# Designing a minibinder against Bacillus sigma-70

The target is RNA polymerase subunit sigma-70 from Bacillus.

Target sequence: MIFNSEEDLIIAMKKHDQDALKEVIDQYGKLILYIIHKSLSTPIEKQYVDDCYNDVFTVIWFHIDQFDTEKGNLKSWMIGITKLKALEYKKKVYKENTIDKDVEIDTSVHDRYEIEQEEEIMEIVQDLNKKDRYIFLKRYIDGYSIDDIAKELKVTVDYIYNRISRGKKKIQKLWKGSV

Starting minibinder: MLLREALDRAKTLTPEQREKIREKGKESVGVSLSELREQLREEFGGDEELVEVAMSQIMLQFPEEYKERWLNQ

Predicted structure:
């Protein structure tokens, strides 16, 4: 199926047209895979790249109804989802591979690099529930106004402001070079 | 299997396979994704690629029914 514009593609995605999903994957899949590979960089983590990639498009598929073309950029929205899913997988892999055996891992070199990135990532994920994560993506990746996010989620502007304000320092730290 | 590959392979599903996948998706709304995967494995004789194709089709065809389980797995 041929889509004449990104706007037509998004409309078809909102109707859950699988050909539209194929086109979104064709246009953005390599970028998203690249971002995932940068985040899931160790040999153990790389085993989950395909799962993470599929989860990203699954999240996009499930939430495309909530994406507003007048209030945000599709590419930035998908990048934000990708970064969050990659963080979730990094945490999952870490938890699964630091089990009861007390396996010692030489972390002198990898600890410095991965700990710095992981600390920033984990601070945001650690303090965010699923709803707050969505709010941060909309605000700082997709560029939605607080008012528009509040309308979408059917909450007050003050609610959104308070959620963002509480995490503002951590959000700025995570996002200042990422888009 | 990347989702794009699964979507391509879904084009080759037989009408019988498509119907079984749709029926399984409707019947299994209450089960875990791991159990759904095992049920599909039994249905398709251990063909792991066909199982992944089926999983993708169920997720895509029943997004509201499977959304919470996919997102919270």

All structures and outcomes here are computed predictions, not laboratory measurements.

## Trial 1

Binder P63, in helix 5, rests against target H16 and F62. Does P63→S hurt predicted binding?

Prediction: No, it helps, and this becomes the working design. The binder repositions, and serine touches target H16 and hydrogen-bonds to W61. That bond, impossible for proline's side chain, may contribute, as may new contacts from binder L33 and S34.

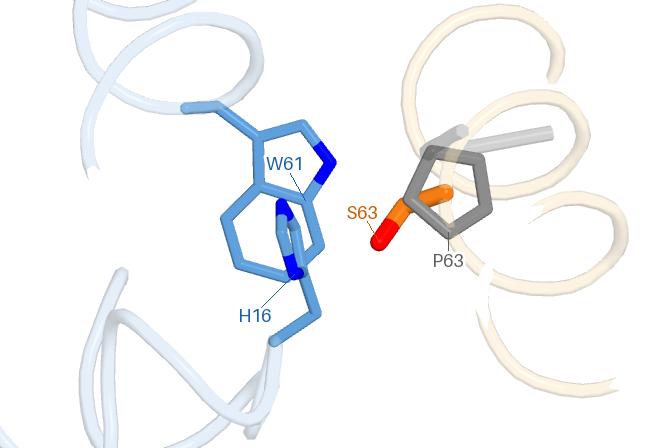
P63→S beside target H16 and W61, with the old binder overlaid on the new pose (old side chain gray, new orange, target blue). Only one of the repeated predictions is pictured each time, with dashes for its possible hydrogen bonds; only those that persist from model to model count as bonds in the text.

## Trial 2

Binder K11, in helix 1, has no lasting target contact. Should we expect K11→A to boost binding?

Prediction: No, expect about the same, so the working design stays. Alanine also makes no contact, suggesting that lysine contributes little in this pose.

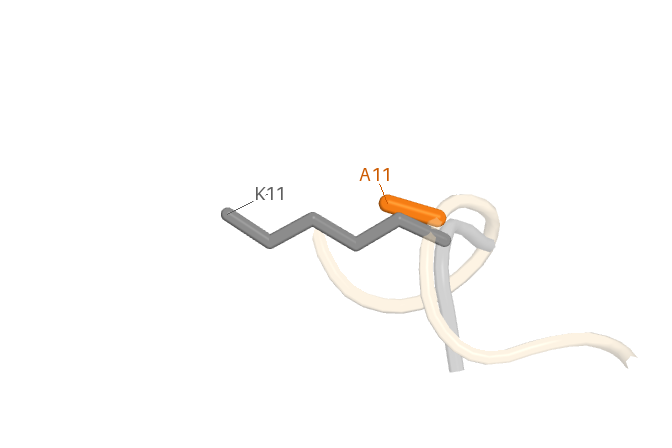
K11→A, with no target residue close enough to draw.

## Trial 3

Binder L2 touches target D50 and Y53, R4 forms a salt bridge with target D26, loop residue S32 is free, and L60 meets target Q18 and W61. Do L2→N, R4→V, S32→R and L60→V improve predicted affinity?

Prediction: No, it drops sharply. Binder R32 pairs with target E88, but N2 only grazes the surface, V4 loses the salt bridge and V60 disengages. These losses probably outweigh the gain.

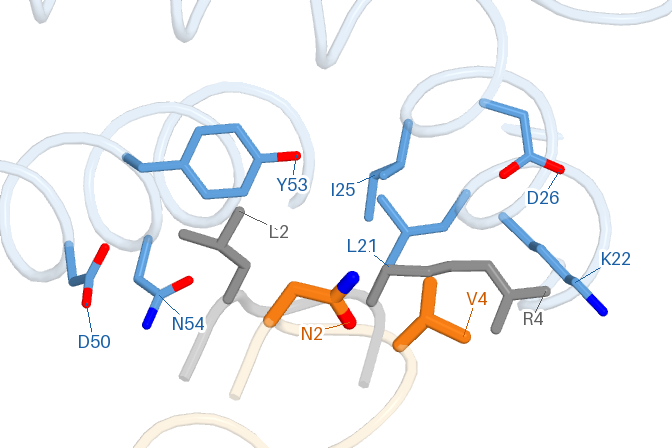
R4→V and L2→N near target K22, I25, D26, D50, Y53 and N54.

## Trial 4

Binder G30 sits in a loop away from contact, R37 pairs with target D51 and D55, and K67 hydrogen-bonds to the backbone of target K15. How would G30→Y, R37→Q and K67→M fare against the working design?

Prediction: Far worse, with no reliable placement on the target. Losing two positive charges or the glycine's flexibility could be responsible.

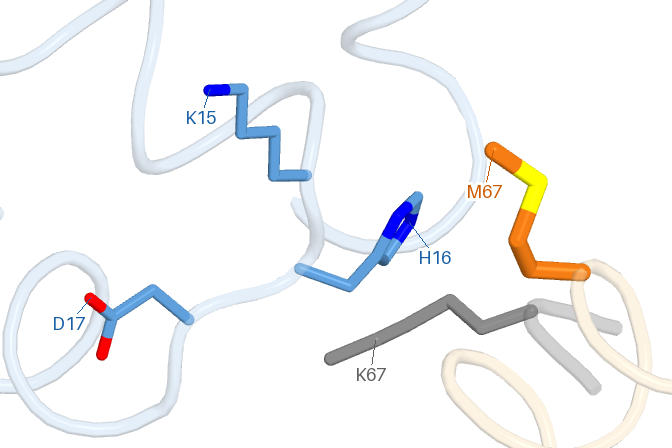
K67→M, overlaid on the earlier pose, near target K15, H16 and D17.

## Trial 5

Binder L2, L3 and L7 cover target Y53, I25 and L21 respectively, while S63 bonds to target W61. Are L2→Q, L3→K, L7→K and S63→N worth making?

Prediction: Probably not; binding falls steeply and no trustworthy complex emerges. Plausibly, lysines suit neither this hydrophobic patch nor the neighbouring positive target K22.

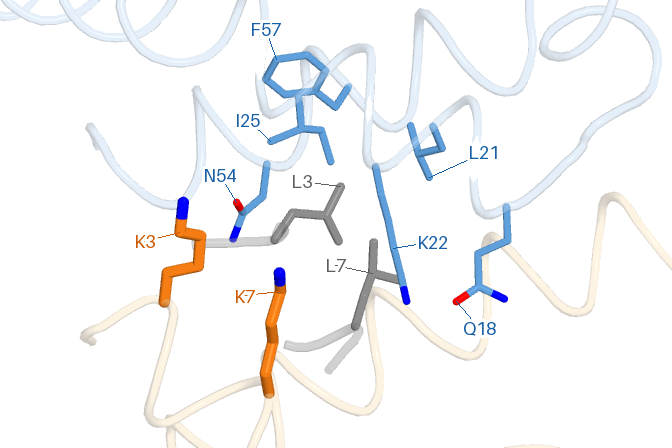
L3→K and L7→K, overlaid on the earlier pose, near target L21, K22, I25 and N54.

## Trial 6

Binder R37 pairs with target D51 and D55, E52 bonds to target N54, and K67 contacts target K15 and H16. Is the combination R37→S, E52→R and K67→E predicted to enhance, reduce or preserve affinity?

Prediction: Strongly affinity-reducing. Binder R52 pairs with target D51, but S37 and E67 lose contact and the binder moves. One new salt bridge apparently cannot compensate.

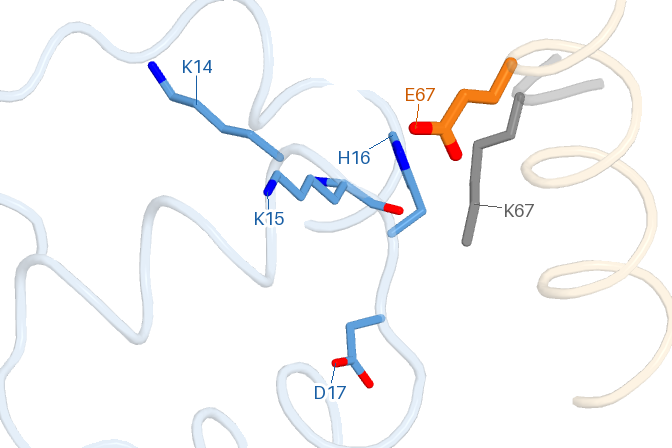
K67→E near target K14, K15, H16 and D17.

## Trial 7

Binder M1 bonds through its backbone to target N54, V31 is free, L33 touches target D55 and T58, and L60 meets target Q18 and W61. Do M1→W, V31→M, L33→W and L60→M hurt predicted binding?

Prediction: Yes, badly. Binder W33 trades target D55 for F62, while W1 and M60 keep their partners. The contacts do not explain the decline.

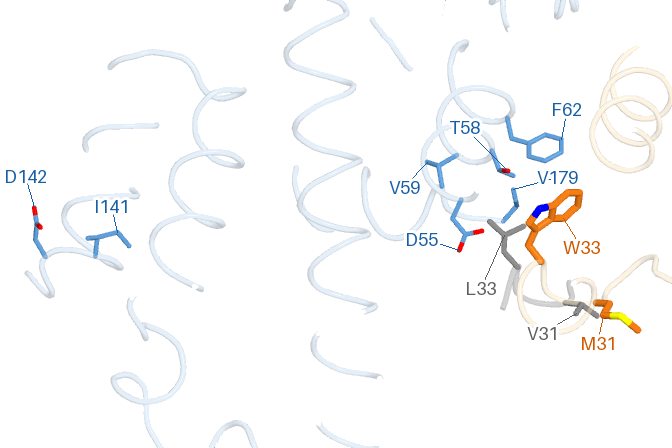
L33→W and V31→M with target residues including D55, T58, V59 and F62.

## Trial 8

Binder R37, in helix 3, pairs with target D51 and D55. M59, in helix 4, touches target T58 and W61, and S63 bonds to W61. Should we expect R37→K, M59→K and S63→P to boost binding?

Prediction: Yes, a boost is likely, and all three enter the working design. Binder K37 disengages, K59 hydrogen-bonds to target T58 and lies against F62, and P63 returns to target H16 and F62. In the adjusted pose, binder L7 and Q57 reach target Q18. No single change can be credited, but serine 63 is evidently dispensable.

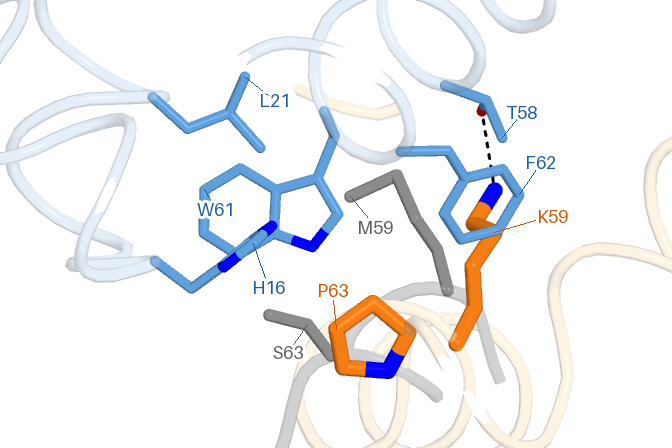
M59→K and S63→P near target H16, T58, W61 and F62.

## Trial 9

Binder R9, in helix 1, makes no stable target contact. Does R9→Y improve predicted affinity?

Prediction: No, affinity is steady, and the change is not kept. Tyrosine also stays clear of the target, which probably explains the tolerance.

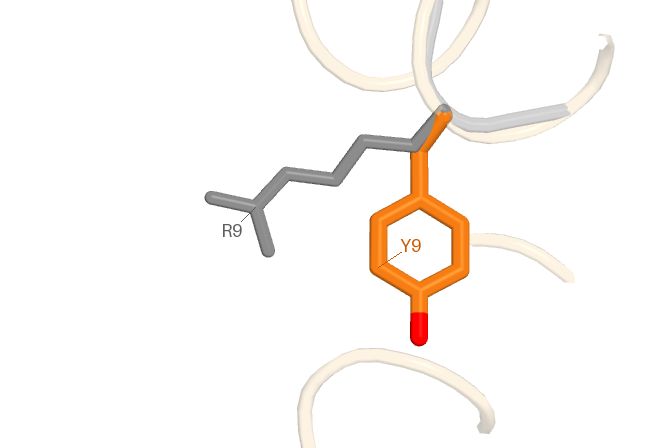
R9→Y, with the old binder overlaid on the new pose and no target residue close enough to draw.

## Trial 10

Binder K59 bonds to target T58 and lies against F62. Were the binder to carry K59→N, how would it fare?

Prediction: Far worse than the working design. Asparagine loses target T58 and only brushes F62. A short polar side chain may suit this aromatic neighbourhood poorly, and asparagine also tends to weaken helices.

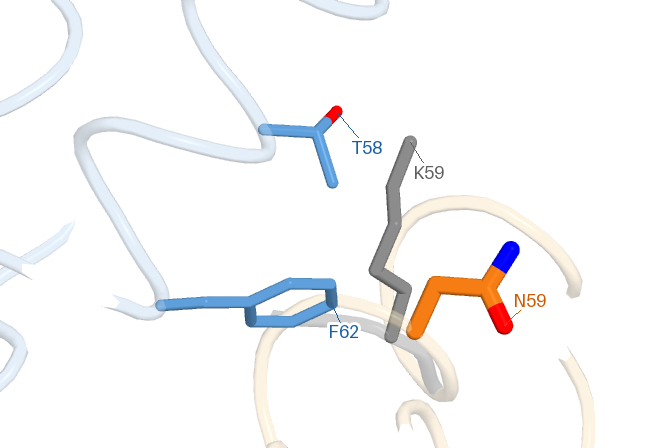
K59→N beside target T58 and F62.

## Trial 11

Binder D8 pairs with target K22, P63 touches target H16 and F62, and L71, in helix 5, also meets F62. Are D8→Q, P63→I and L71→D worth making?

Prediction: Probably not; binding falls heavily. Binder I63 adds target W61, but Q8 loses the salt bridge and D71 merely skims the surface. A charge beside target V59 and F62 may be costly.

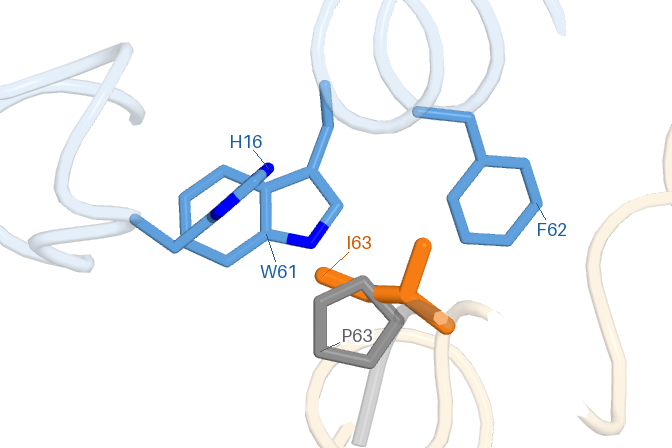
P63→I beside target H16, W61 and F62.

## Trial 12

Binder L3, in helix 1, touches target I25 and bonds through its backbone to N54. Is L3→M predicted to enhance, reduce or preserve affinity?

Prediction: Affinity-neutral, so leucine stays. Methionine keeps both contacts and adds target L21 and F57, while binder K11 loses its salt bridge to target D19. Either hydrophobic side chain seems adequate.

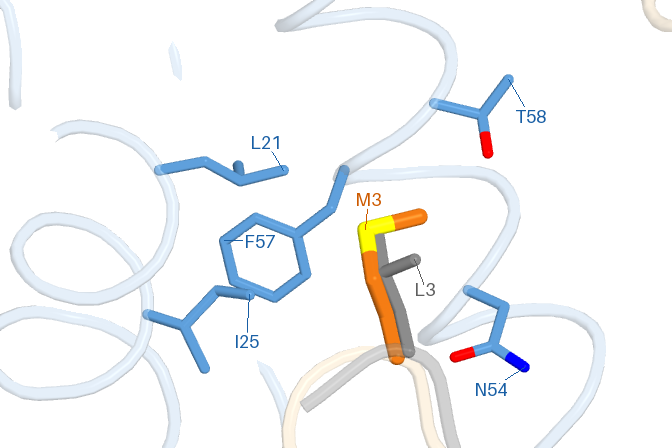
L3→M near target L21, I25, N54 and F57.

## Trial 13

Binder M1 bonds to target N54, Q57 to target Q18 and K59 to target T58, while P63 touches target H16 and F62. Do M1→L, Q57→T, K59→V and P63→M hurt predicted binding?

Prediction: Yes, severely, and the binder finds no dependable position. Threonine and valine branch near the backbone and might unsettle helix 4, though neither is tested alone.

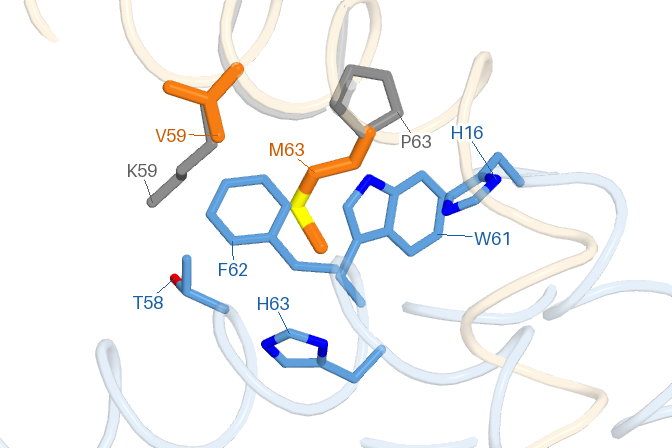
P63→M and K59→V, overlaid on the earlier pose, near target H16, T58, W61 and F62.

## Trial 14

Binder R4 and D8 form salt bridges with target D26 and K22 respectively, and L60 nestles among target Q18, L21 and W61. Should we expect R4→T, D8→A and L60→V to boost binding?

Prediction: No, expect a large decline. Both salt bridges vanish, and the shorter V60 no longer reaches target L21. Lost charge pairing and looser packing may both matter.

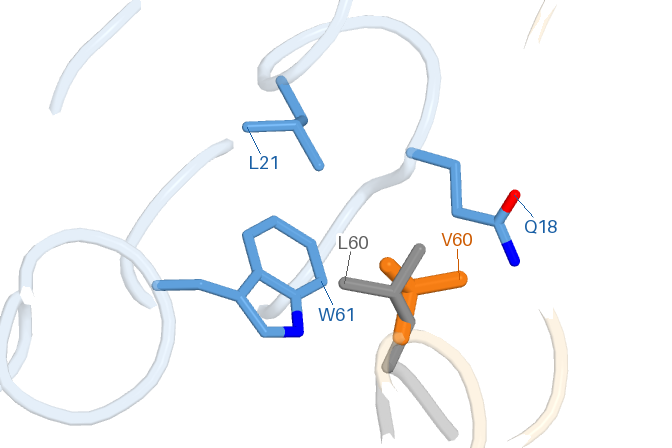
L60→V beside target Q18, L21 and W61.

## Trial 15

Binder K11 pairs with target D19 but lies near the like-charged K22. Binder K59 contacts target T58 and F62, while G30 and R69 are free. Do K11→A, G30→D, K59→L and R69→A improve predicted affinity?

Prediction: Yes, it improves, and all four join the working design. Binder A11, D30 and A69 make no lasting contact, and L59 only grazes target W61 and F62. However, binder W70 gains target D55, T58 and V59, which may explain the improvement. Lysine's hydrogen bond at 59 is apparently not essential.

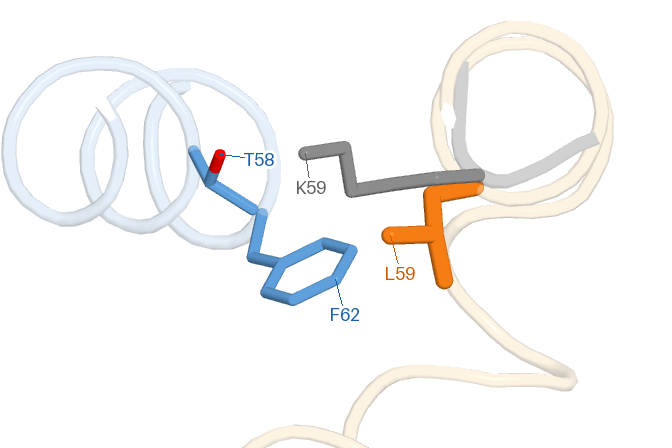
K59→L beside target T58 and F62.

## Trial 16

Binder M1 bonds to target N54, L2 touches target D50, and Q61 and L71 lightly brush target Q18 and H63 respectively. How would M1→F, L2→M, Q61→R and L71→F fare against the working design?

Prediction: Far worse, with no credible docking position. Added bulk might crowd the interface, but there are no contacts to confirm this.

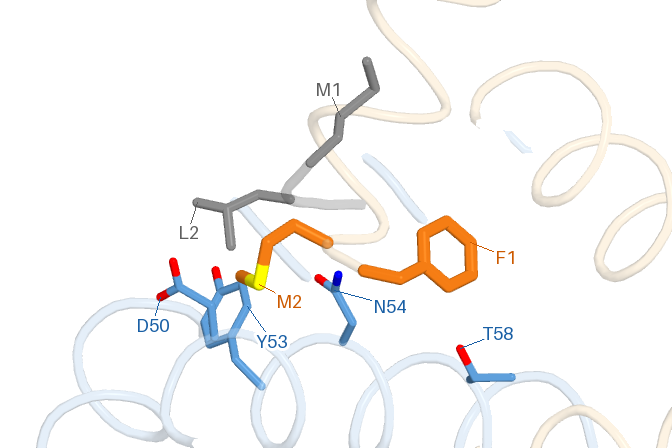
L2→M and M1→F, overlaid on the earlier pose, near target D50, Y53, N54 and T58.

## Trial 17

Binder E48, in helix 4, is free, L60 contacts target Q18, L21 and W61, and W70 spans target D55, T58, V59 and F62. Are E48→P, L60→V and W70→I worth making?

Prediction: Probably not; binding falls sharply. Binder V60 loses target L21, and I70 retains only target T58 and F62. The smaller side chains likely cover too little, and proline may distort the helix.

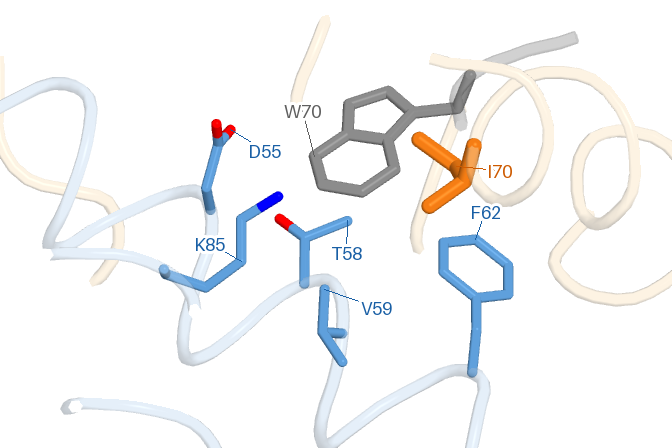
W70→I near target D55, T58, V59, F62 and K85.

## What the target wants

The best design comes from trial 15 and is predicted to bind far better than the start. Its net changes are K11→A, G30→D, R37→K, M59→L and R69→A.

Final sequence: MLLREALDRAATLTPEQREKIREKGKESVDVSLSELKEQLREEFGGDEELVEVAMSQILLQFPEEYKEAWLNQ

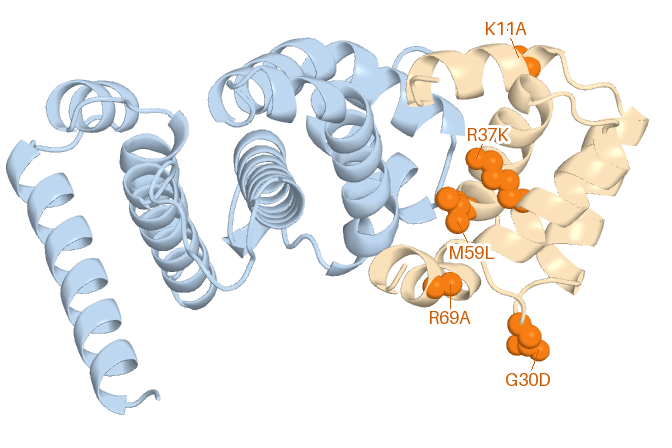
The final complex, with the target pale blue, the binder pale orange and changed side chains as orange spheres.

At the binder's N-terminus, the predictions favor hydrophobic residues: L2 against target D50, leucine or methionine at 3 against target I25, and L7 against target L21. Binder R4 supplies a salt bridge to target D26, and the backbone at positions 1 and 3 bonds to target N54.

Further along, they favor binder Q57 bonding to target Q18, L60 filling the space among target Q18, L21 and W61, and the broad ring of W70 covering target D55, T58, V59 and F62. Binder P63 and K67 also engage target F62. Serine can serve at 63, and methionine, lysine or leucine at 59. Positions 9 and 11 tolerate the substitutions tried.

The predictions argue against asparagine at 59. They also disfavor valine at 60, lysines at 3 and 7, and replacing R4, K67 or W70, although those warnings come only from combined changes.